The target is the ribonuclease P protein component from Rhodospirillales.

Target sequence: MAAPDHEVGRLMRRPEFLAVAGTRRKHVAPGLILQVRRHDDKQRPAVGGPPIRFGLTASRKVGNAVVRNRARRRLREAARQLLSTHAAPGHDFVLVARGGTAERPWTDLLGDLTAGLKRLGLWREAEG

Starting nanobody, numbered sequentially along the chain: QVQLVESGGGSVQAGGSLRLSCAASGVSLSSLEVGWFRQAPGKQREFVAAISASGSPEYYADSVKGRFTITRDNAKNTMYLQMDSLKPEDTAVYYCNAFLVVGGVFFFLYWGQGTQVTVSS

This is the structural model for those sequences.
């Protein structure tokens, strides 16, 4: 009796990232910072838009281009594995790379995202 | 001691205009990104507009694009939000903000105290 998967979209534009960061709702973990914004009626994507969206950021202080690309790929994959099934719908998320994102063991990175969703009250368990 | 002080708020009929100002003291805005957020009672704070340190580009929330214009005057250490074609849903407390962007991460350094904008039908 798992909860149904939700469509997951992407944040594309700086205003969307500013909106999420401006809420100041976040969780800081060793492998990432998870920021979140709850949708509201005026800012909900058009009827039929994704109930969950996410964006990725990686500053140049994370490392060179190779390190940043690896960090972004790892965060994208973590989001792909967890958000559709486990994130509360009606939210935009931003996953922010940290200095350790590229090198953190995979299961720990998934654990960081899981802990962030739980700490923010946005983790959904499968019904059993 | 850094202060951002908003002014120019007030009441206006729908379709009207207001110009908000945000004057900074204790810090030079010329090296900072600046922006406006707003908050209606019972709602989360909403992004409105931002302008980069160099004065371009500007960014707007979809709900205000085409109606609001953000500008900055570094010589006066002040930024502005021209609000035209105002609607009742623009009613909120408007906060100016100065921030840095480092690799796509926002550091919101200073916030003003807010100025009330009320748009009546």
């Amino acid at each position: 009796m798992a909860a149904p998967d939700h469509e997951v979209g992407r944040l594309m534009r700086r205003p969307e990232f500013l909106a999420v960061a401006g809420t100041r709702r976040k969780h800081v973990a060793p492998g990432l910072i998870l920021q979140v914004r709850r949708h509201d009626d005026k800012q909900r994507p058009a009827v039929g838009g994704p109930p969950i969206r996410f964006g990725l950021t990686a500053s140049r202080k994370v490392g060179n281009a190779v390190v940043r690309n690896r960090a972004r790929r790892r965060l994208r994959e973590a989001a792909r594995q967890l958000l559709s099934t486990h994130a509360a719908p009606g939210h935009d998320f931003v996953l922010v790379a940290r200095g350790g994102t590229a090198e953190r063991p995979w299961t720990d990175l998934l654990g960081d995202l899981t802990a962030g969703l739980k700490r923010l009250g946005l983790w959904r368990e499968a019904e059993g | 001691q850094v202060q951002l002080v908003e002014s120019g708020g007030g009441s206006v009929q729908a379709g009207g205009s207001l110009r908000l100002s945000c004057a900074a003291s204790g810090v030079s805005l010329s090296s900072l990104e600046v922006g406006w957020f707003r908050q209606a009672p019972g709602k989360q704070r909403e992004f409105v507009a931002a302008i980069s340190a160099s004065g371009s580009p500007e960014y707007y929330a979809d709900s205000v694009k085409g109606r609001f214009t953000i500008t900055r005057d570094n010589a006066k250490n002040t930024m502005y939000l021209q609000m035209d074609s105002l609607k009742p849903e623009d009613t909120a407390v408007y906060y100016c903000n100065a921030f840095l962007v480092v690799g796509g991460v926002f550091f919101f350094l200073y916030w003003g105290q807010g100025t009330q904008v009320t748009v009546s039908s």

All structures and binding outcomes described here come from computation, not measurement.

The first variant is Y59L/F106L. In the starting binder, Y59 of CDR2 rests against target R14 and P15, while F106 of CDR3 lies on the target's helical residues F17, L18 and A21. The predicted call: far worse. No reliable binding pose emerges. Both edits trade a broad ring for a smaller branched chain, which may cover the helix poorly, but their effects cannot be separated.

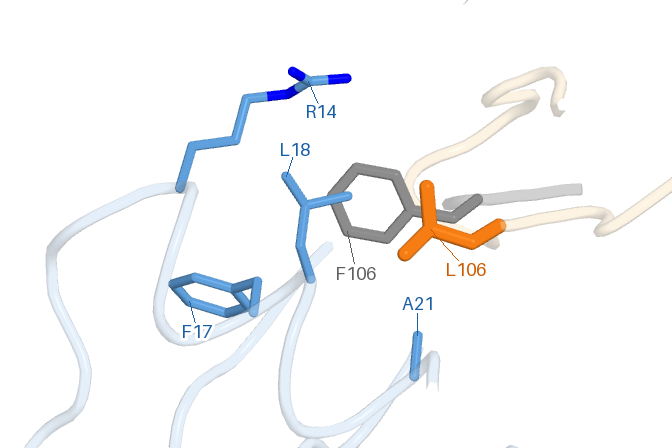
F106L beside target R14, F17, L18 and A21, with the old side chain gray, the new one orange and the target's residues blue. Each close-up shows one of several predicted models, with close polar atoms joined by dashes; a bond that most other predictions lack is treated as absent in the text.

In A50L/F108W, both side chains grow. A50 of CDR2 only grazes target L18, and F108 of CDR3 covers target L18, A21 and G22. This variant is predicted to bind much more weakly. The model cannot place it with confidence, perhaps because there is little spare room around target L18.

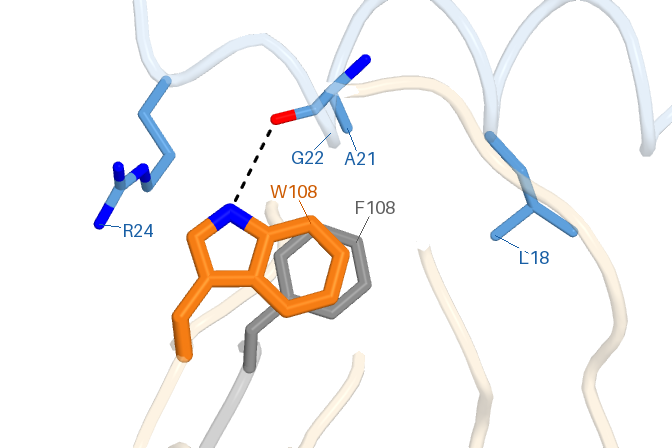
F108W with target L18, A21, G22 and R24.

E33W/V105Y introduces two aromatic residues. E33 of CDR1 hardly reaches target R14, and V105 of CDR3 touches target V96. Compared with the running best, still the starting design, the variant shows a predicted gain in affinity. W33 now lies against target R14, and Y105 spans the target's strand residues I33, Q35 and V96. Larger rings plausibly fill space left open before, although neither edit can claim the gain alone. Both are carried forward.

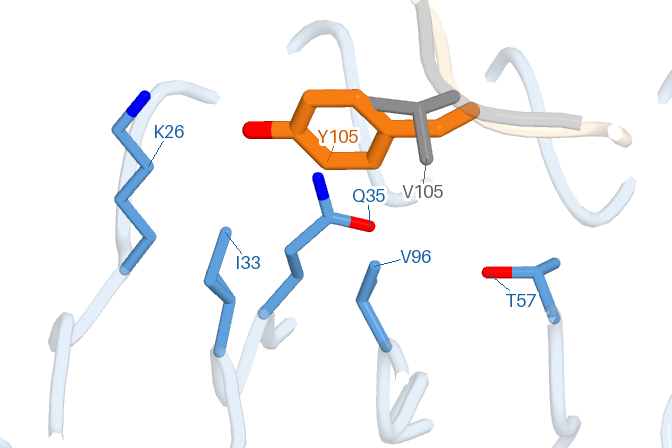
V105Y with target K26, I33, Q35, T57 and V96.

V101T/G104N/F107Y adds polar groups to CDR3. V101 brushes target R14, G104 brushes target T57, and F107 has no steady partner. The computed call: better. T101 hydrogen-bonds to target R14, as does the backbone of binder G103, and N104 settles against target F17. Y107 only skims target K61. Threonine offers a hydroxyl at about the size of valine, which suits an arginine neighbor and may explain part of the gain. All three edits join the running best.

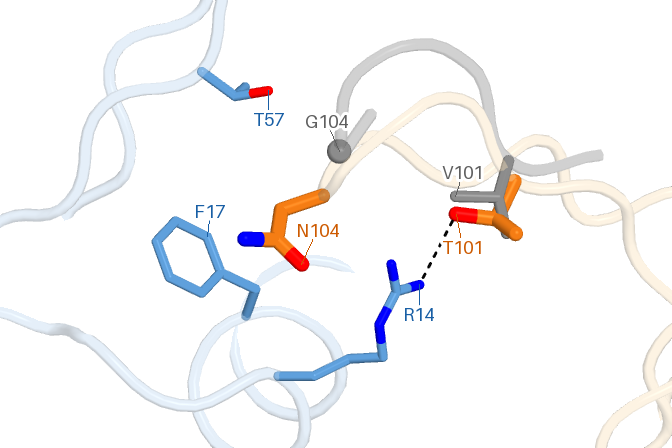
G104N and V101T with target R14, F17 and T57.

F99W/F106L alters two CDR3 rings that share target L18, with F106 also touching target F17 and A21. This variant is expected to bind far less well, and it yields no dependable pose. Tryptophan may crowd the site, leucine may underfill it, or both.

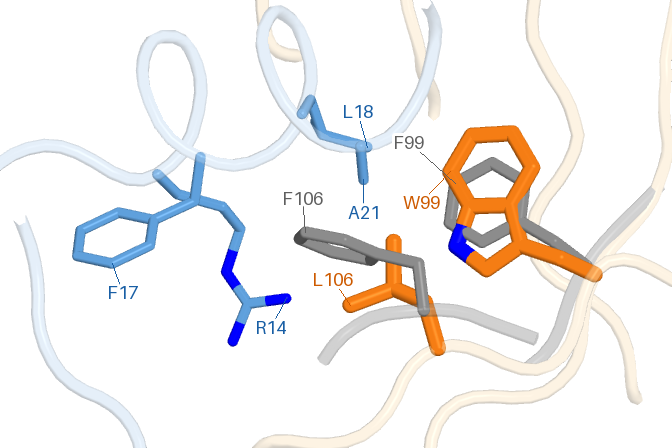
F106L and F99W laid onto the earlier design's pose, with target R14, F17, L18 and A21.

Y59F/F108P removes the hydroxyl from the binder ring on target R14 and P15, and replaces the ring now resting on target A21 and G22. Against the running best, predicted affinity falls sharply. No convincing complex forms in the model. Proline is the more drastic edit, since it restricts the backbone and removes its amide hydrogen, but it is not tested alone.

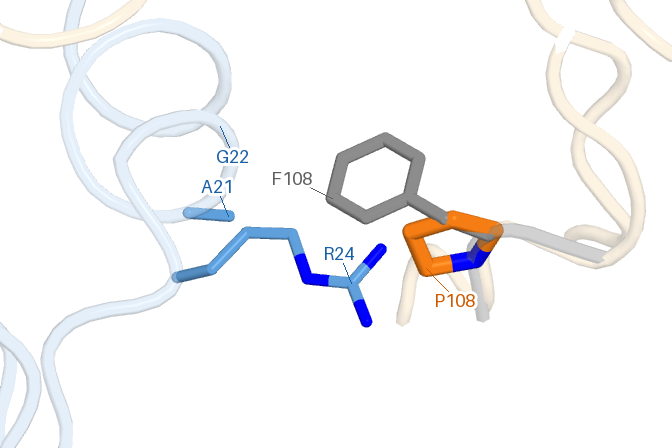
F108P laid onto the earlier design's pose, with target A21, G22 and R24.

F106T changes only the binder ring that covers target F17, L18 and A21. The predicted call: far worse. This single edit is enough to leave the binder without a credible pose. A short, polar threonine probably cannot cover the hydrophobic patch as phenylalanine does.

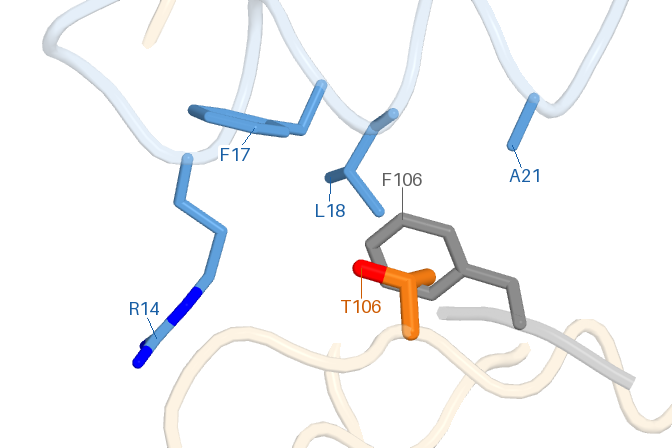
F106T with target R14, F17, L18 and A21.

F108W returns on its own, enlarging the binder ring on target A21 and G22. The variant is modelled as binding much more poorly, again with no trustworthy pose. These small target residues let a ring lie close to the helix, and the bulkier indole may not fit the same space.

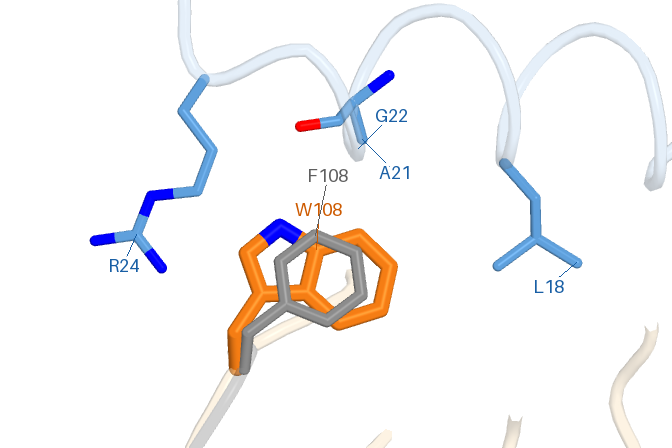
F108W laid onto the earlier design's pose, with target L18, A21, G22 and R24.

G103D adds a side chain to a CDR3 residue whose backbone hydrogen-bonds to target R14. Relative to the running best, it brings a predicted gain in affinity. That bond persists, the backbone of binder N104 gains one to target T57, and binder Y105 picks up target S59 as binder V102 releases it. Aspartate may steady the loop and complement the basic surroundings, though no salt bridge appears. G103D is carried forward.

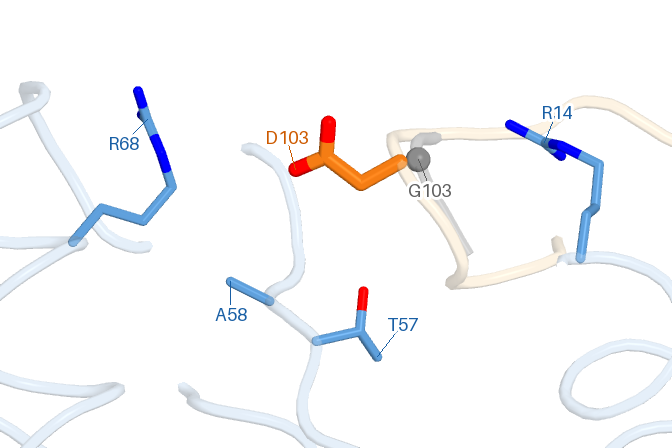
G103D with target R14, T57, A58 and R68.

D103R/N104A/F108M changes three CDR3 residues. D103 bonds through its backbone to target R14, N104 contacts target F17 and T57, and F108 lies on target A21 and G22. The computed call: worse. Both backbone bonds survive, and M108 touches target L18 and A21. However, R103 sits near the like charge of target R68, and binder D62 loses its salt bridge to target R13. Repulsion is a plausible contributor among several changes.

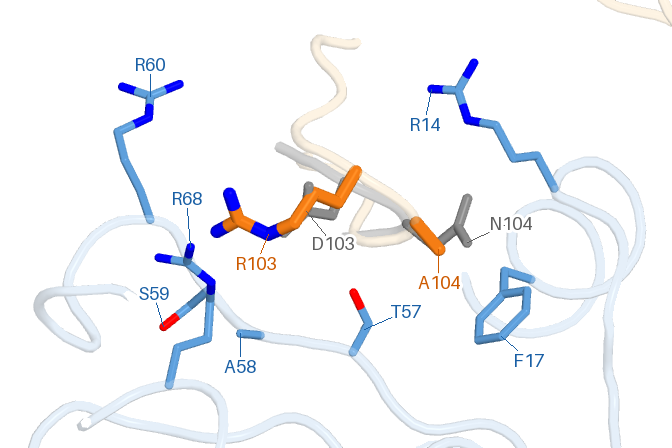
D103R and N104A with target R14, F17, T57, A58, S59, R60 and R68.

Y59F/F106L revisits binder Y59, on target R14 and P15, and binder F106, which now spans target R14, F17, L18 and A21. This variant is predicted to bind far more weakly. F59 keeps both partners, but L106 reaches only target L18 and A21, and the bond from binder N104 to target T57 disappears. The reduced coverage points to F106L as the likelier cause.

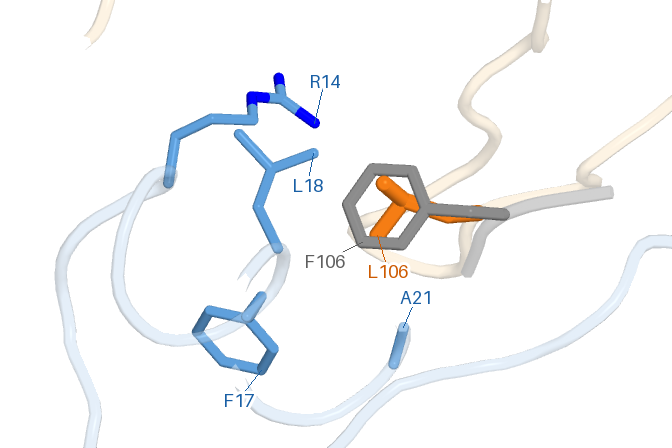
F106L with target R14, F17, L18 and A21.

In Y59S/N104F/Y105E, the outgoing Y59 touches target R14 and P15, N104 touches target F17 and T57, and Y105 covers target I33, A58, S59 and V96. Compared with the running best, computed affinity drops steeply. Binder S59 retains only target P15. F104 meets target R13, R14 and F17, while E105 hydrogen-bonds to target S59 but gives up I33 and A58. Binder T101 and D103 both lose their bonds to target R14, suggesting that the new contacts come at the expense of the loop's fit.

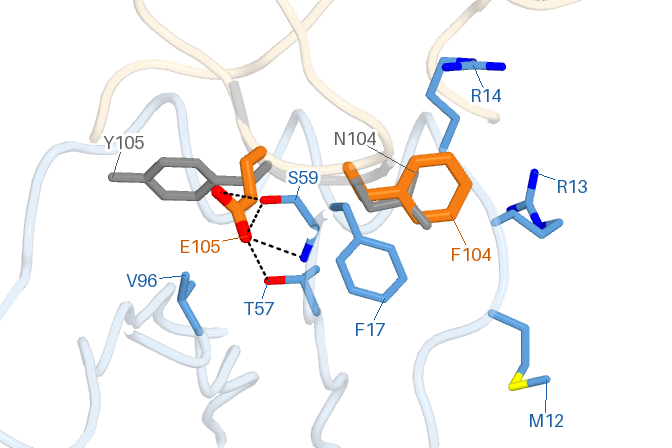
Y105E and N104F with target M12, R13, R14, F17, T57, S59 and V96.

N104T/F108T puts threonine in place of binder N104, on target F17 and T57, and binder F108, on target A21 and G22. The predicted call: far worse. The model finds no secure pose. Branching close to the backbone could disturb the loop at 104, and losing the ring at 108 could uncover the helix.

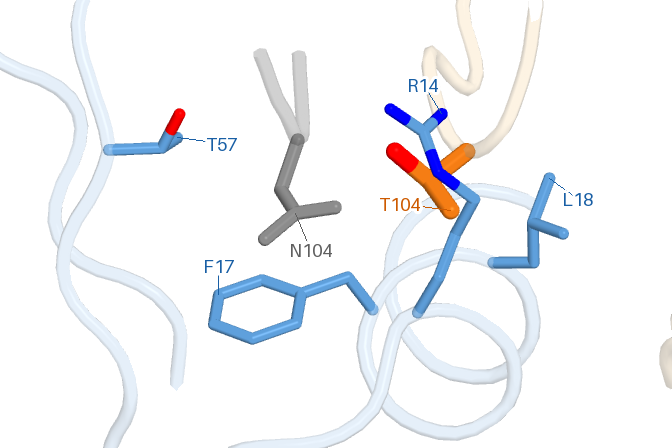
N104T laid onto the earlier design's pose, with target R14, F17, L18 and T57.

A53K/N104G/F106G changes A53 of CDR2, which has no lasting target contact, and strips two CDR3 side chains that share target F17. Binding is expected to be much weaker, and no reliable pose is found. Two glycines remove packing surface and probably loosen the loop, while the lysine's role is unclear.

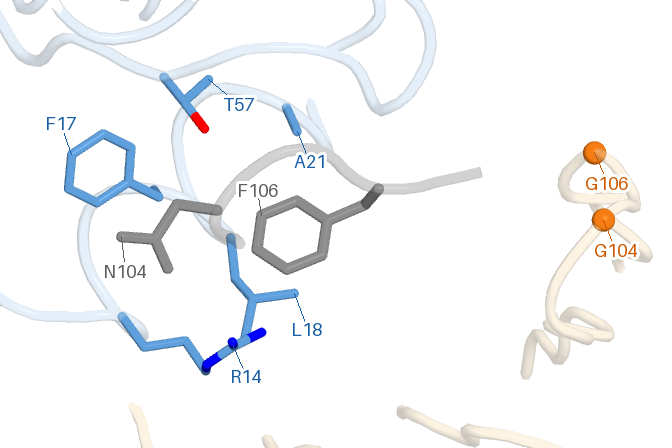
F106G and N104G laid onto the earlier design's pose, with target R14, F17, L18, A21 and T57.

N104G alone restores the starting residue where asparagine touches target F17 and bonds through its backbone to target T57. Against the running best, it causes a large predicted loss of affinity. G104 scarcely meets target T57, binder D103 exchanges its bond to target R14 for one to the R60 backbone, and binder Y105 slips off target I33 and S59. Since alanine preserved the local contacts earlier, a side chain here may matter largely for holding the loop's shape.

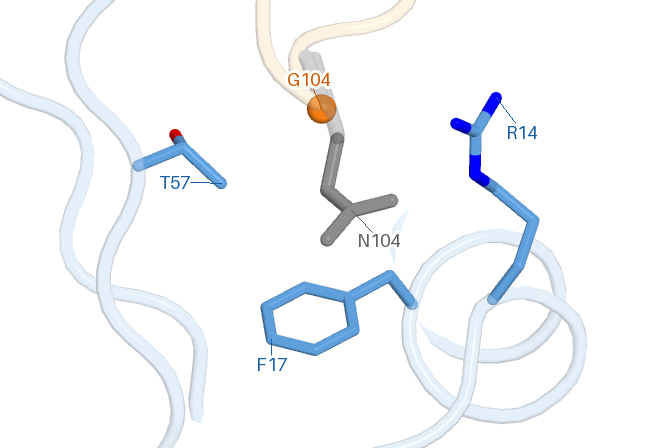
N104G with target R14, F17 and T57.

V102I/Y105V enlarges binder V102, on target R60, and shrinks binder Y105, on target I33, A58, S59 and V96. The computed call: far worse. I102 spreads across target S59, R60 and K61, and binder D103 gains a salt bridge to R60. Yet V105 holds only target S59, and binder N104 loses its bond to target T57. The added contacts apparently cannot replace the tyrosine's reach across the strands.

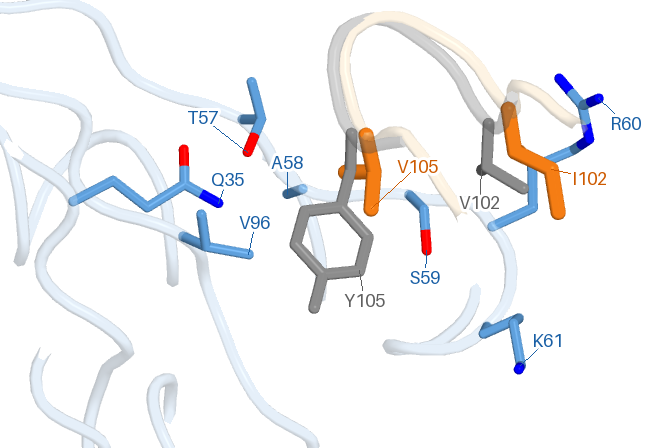
Y105V and V102I with target Q35, T57, A58, S59, R60, K61 and V96.

Y59D/F106Q/Y107R replaces three binder rings. Y59 and F106 lie along the target helix containing R14, and Y107 lightly touches target S59 and R60. This variant is predicted to bind far less tightly. The pose shifts, and although D59 forms a salt bridge with target R14, Q106 keeps only target L18 and R107 approaches the like charge of target K61. The binder's links to target R13 and T57 also vanish, as does the D103 bond to target R14. Lost hydrophobic cover and repulsion probably both contribute.

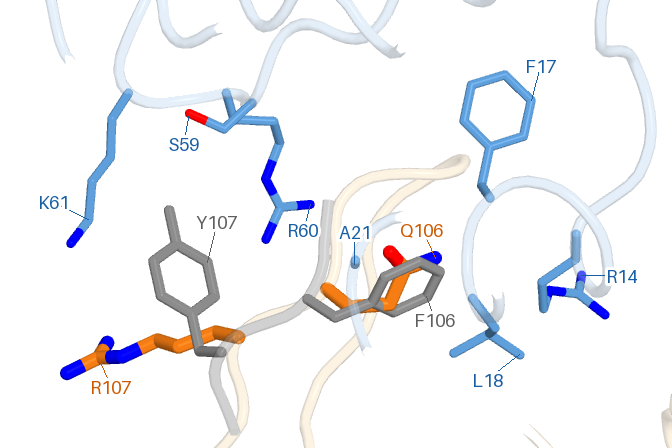
F106Q and Y107R with target R14, F17, L18, A21, S59, R60 and K61.

Y59E alone replaces the binder ring on target R14 and P15. Compared with the running best, predicted affinity is about the same. E59 keeps both contacts and adds a salt bridge to target R14, which may offset the loss of the ring. The edit is not carried forward.

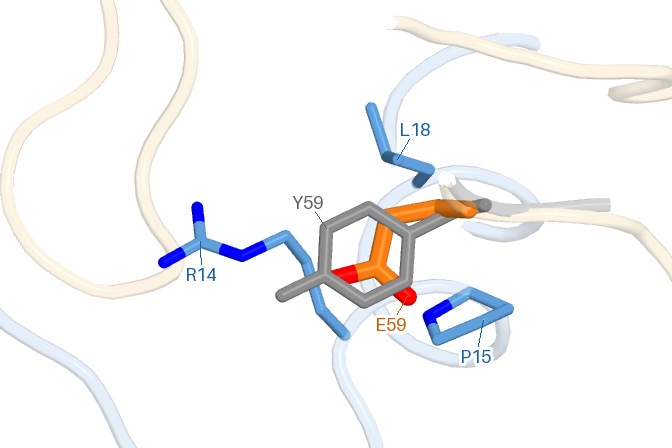
Y59E with target R14, P15 and L18.

The best design overall carries E33W/V101T/G103D/G104N/V105Y/F107Y. It has a confidently modelled interface and is predicted to bind far better than the starting nanobody.

Final sequence: QVQLVESGGGSVQAGGSLRLSCAASGVSLSSLWVGWFRQAPGKQREFVAAISASGSPEYYADSVKGRFTITRDNAKNTMYLQMDSLKPEDTAVYYCNAFLTVDNYFYFLYWGQGTQVTVSS

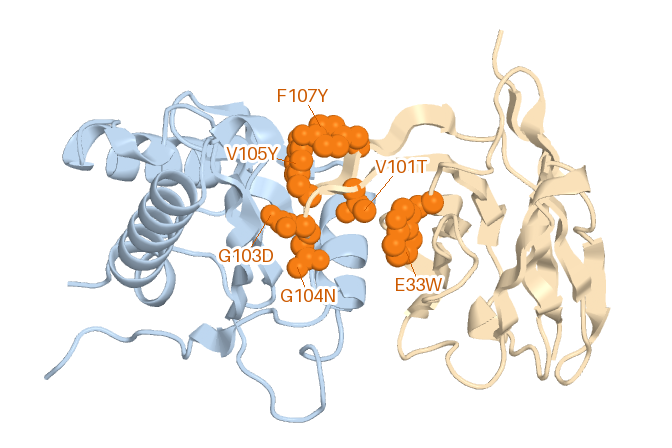
The whole final complex, with the target pale blue, the binder pale orange and the side chains that differ from the start as orange spheres.

The predictions favor a binder that covers the target's helical face from R14 to G22 with well-fitted aromatic rings. Binder F106 and F108 are central, supported by F99 and framework F37 and F47. Every variant replacing either central phenylalanine is predicted to lose affinity, and single edits show this for threonine at 106 and tryptophan at 108.

Beside that core, the predictions favor a broad ring at binder 105 reaching target I33 and V96, and a side chain such as asparagine at 104, whose backbone bonds to target T57. Polar partners suit the target's arginines: binder T101 and the backbone of D103 bond to R14, D62 pairs with R13, and Q44 bonds to the R38 backbone. Binder position 59 accepts tyrosine or glutamate about equally.

The predictions argue against shrinking the rings at 105 and 106, enlarging the one at 108, and putting glycine at 104. On evidence from combined edits only, they also discourage positive charges near target K61 and R68.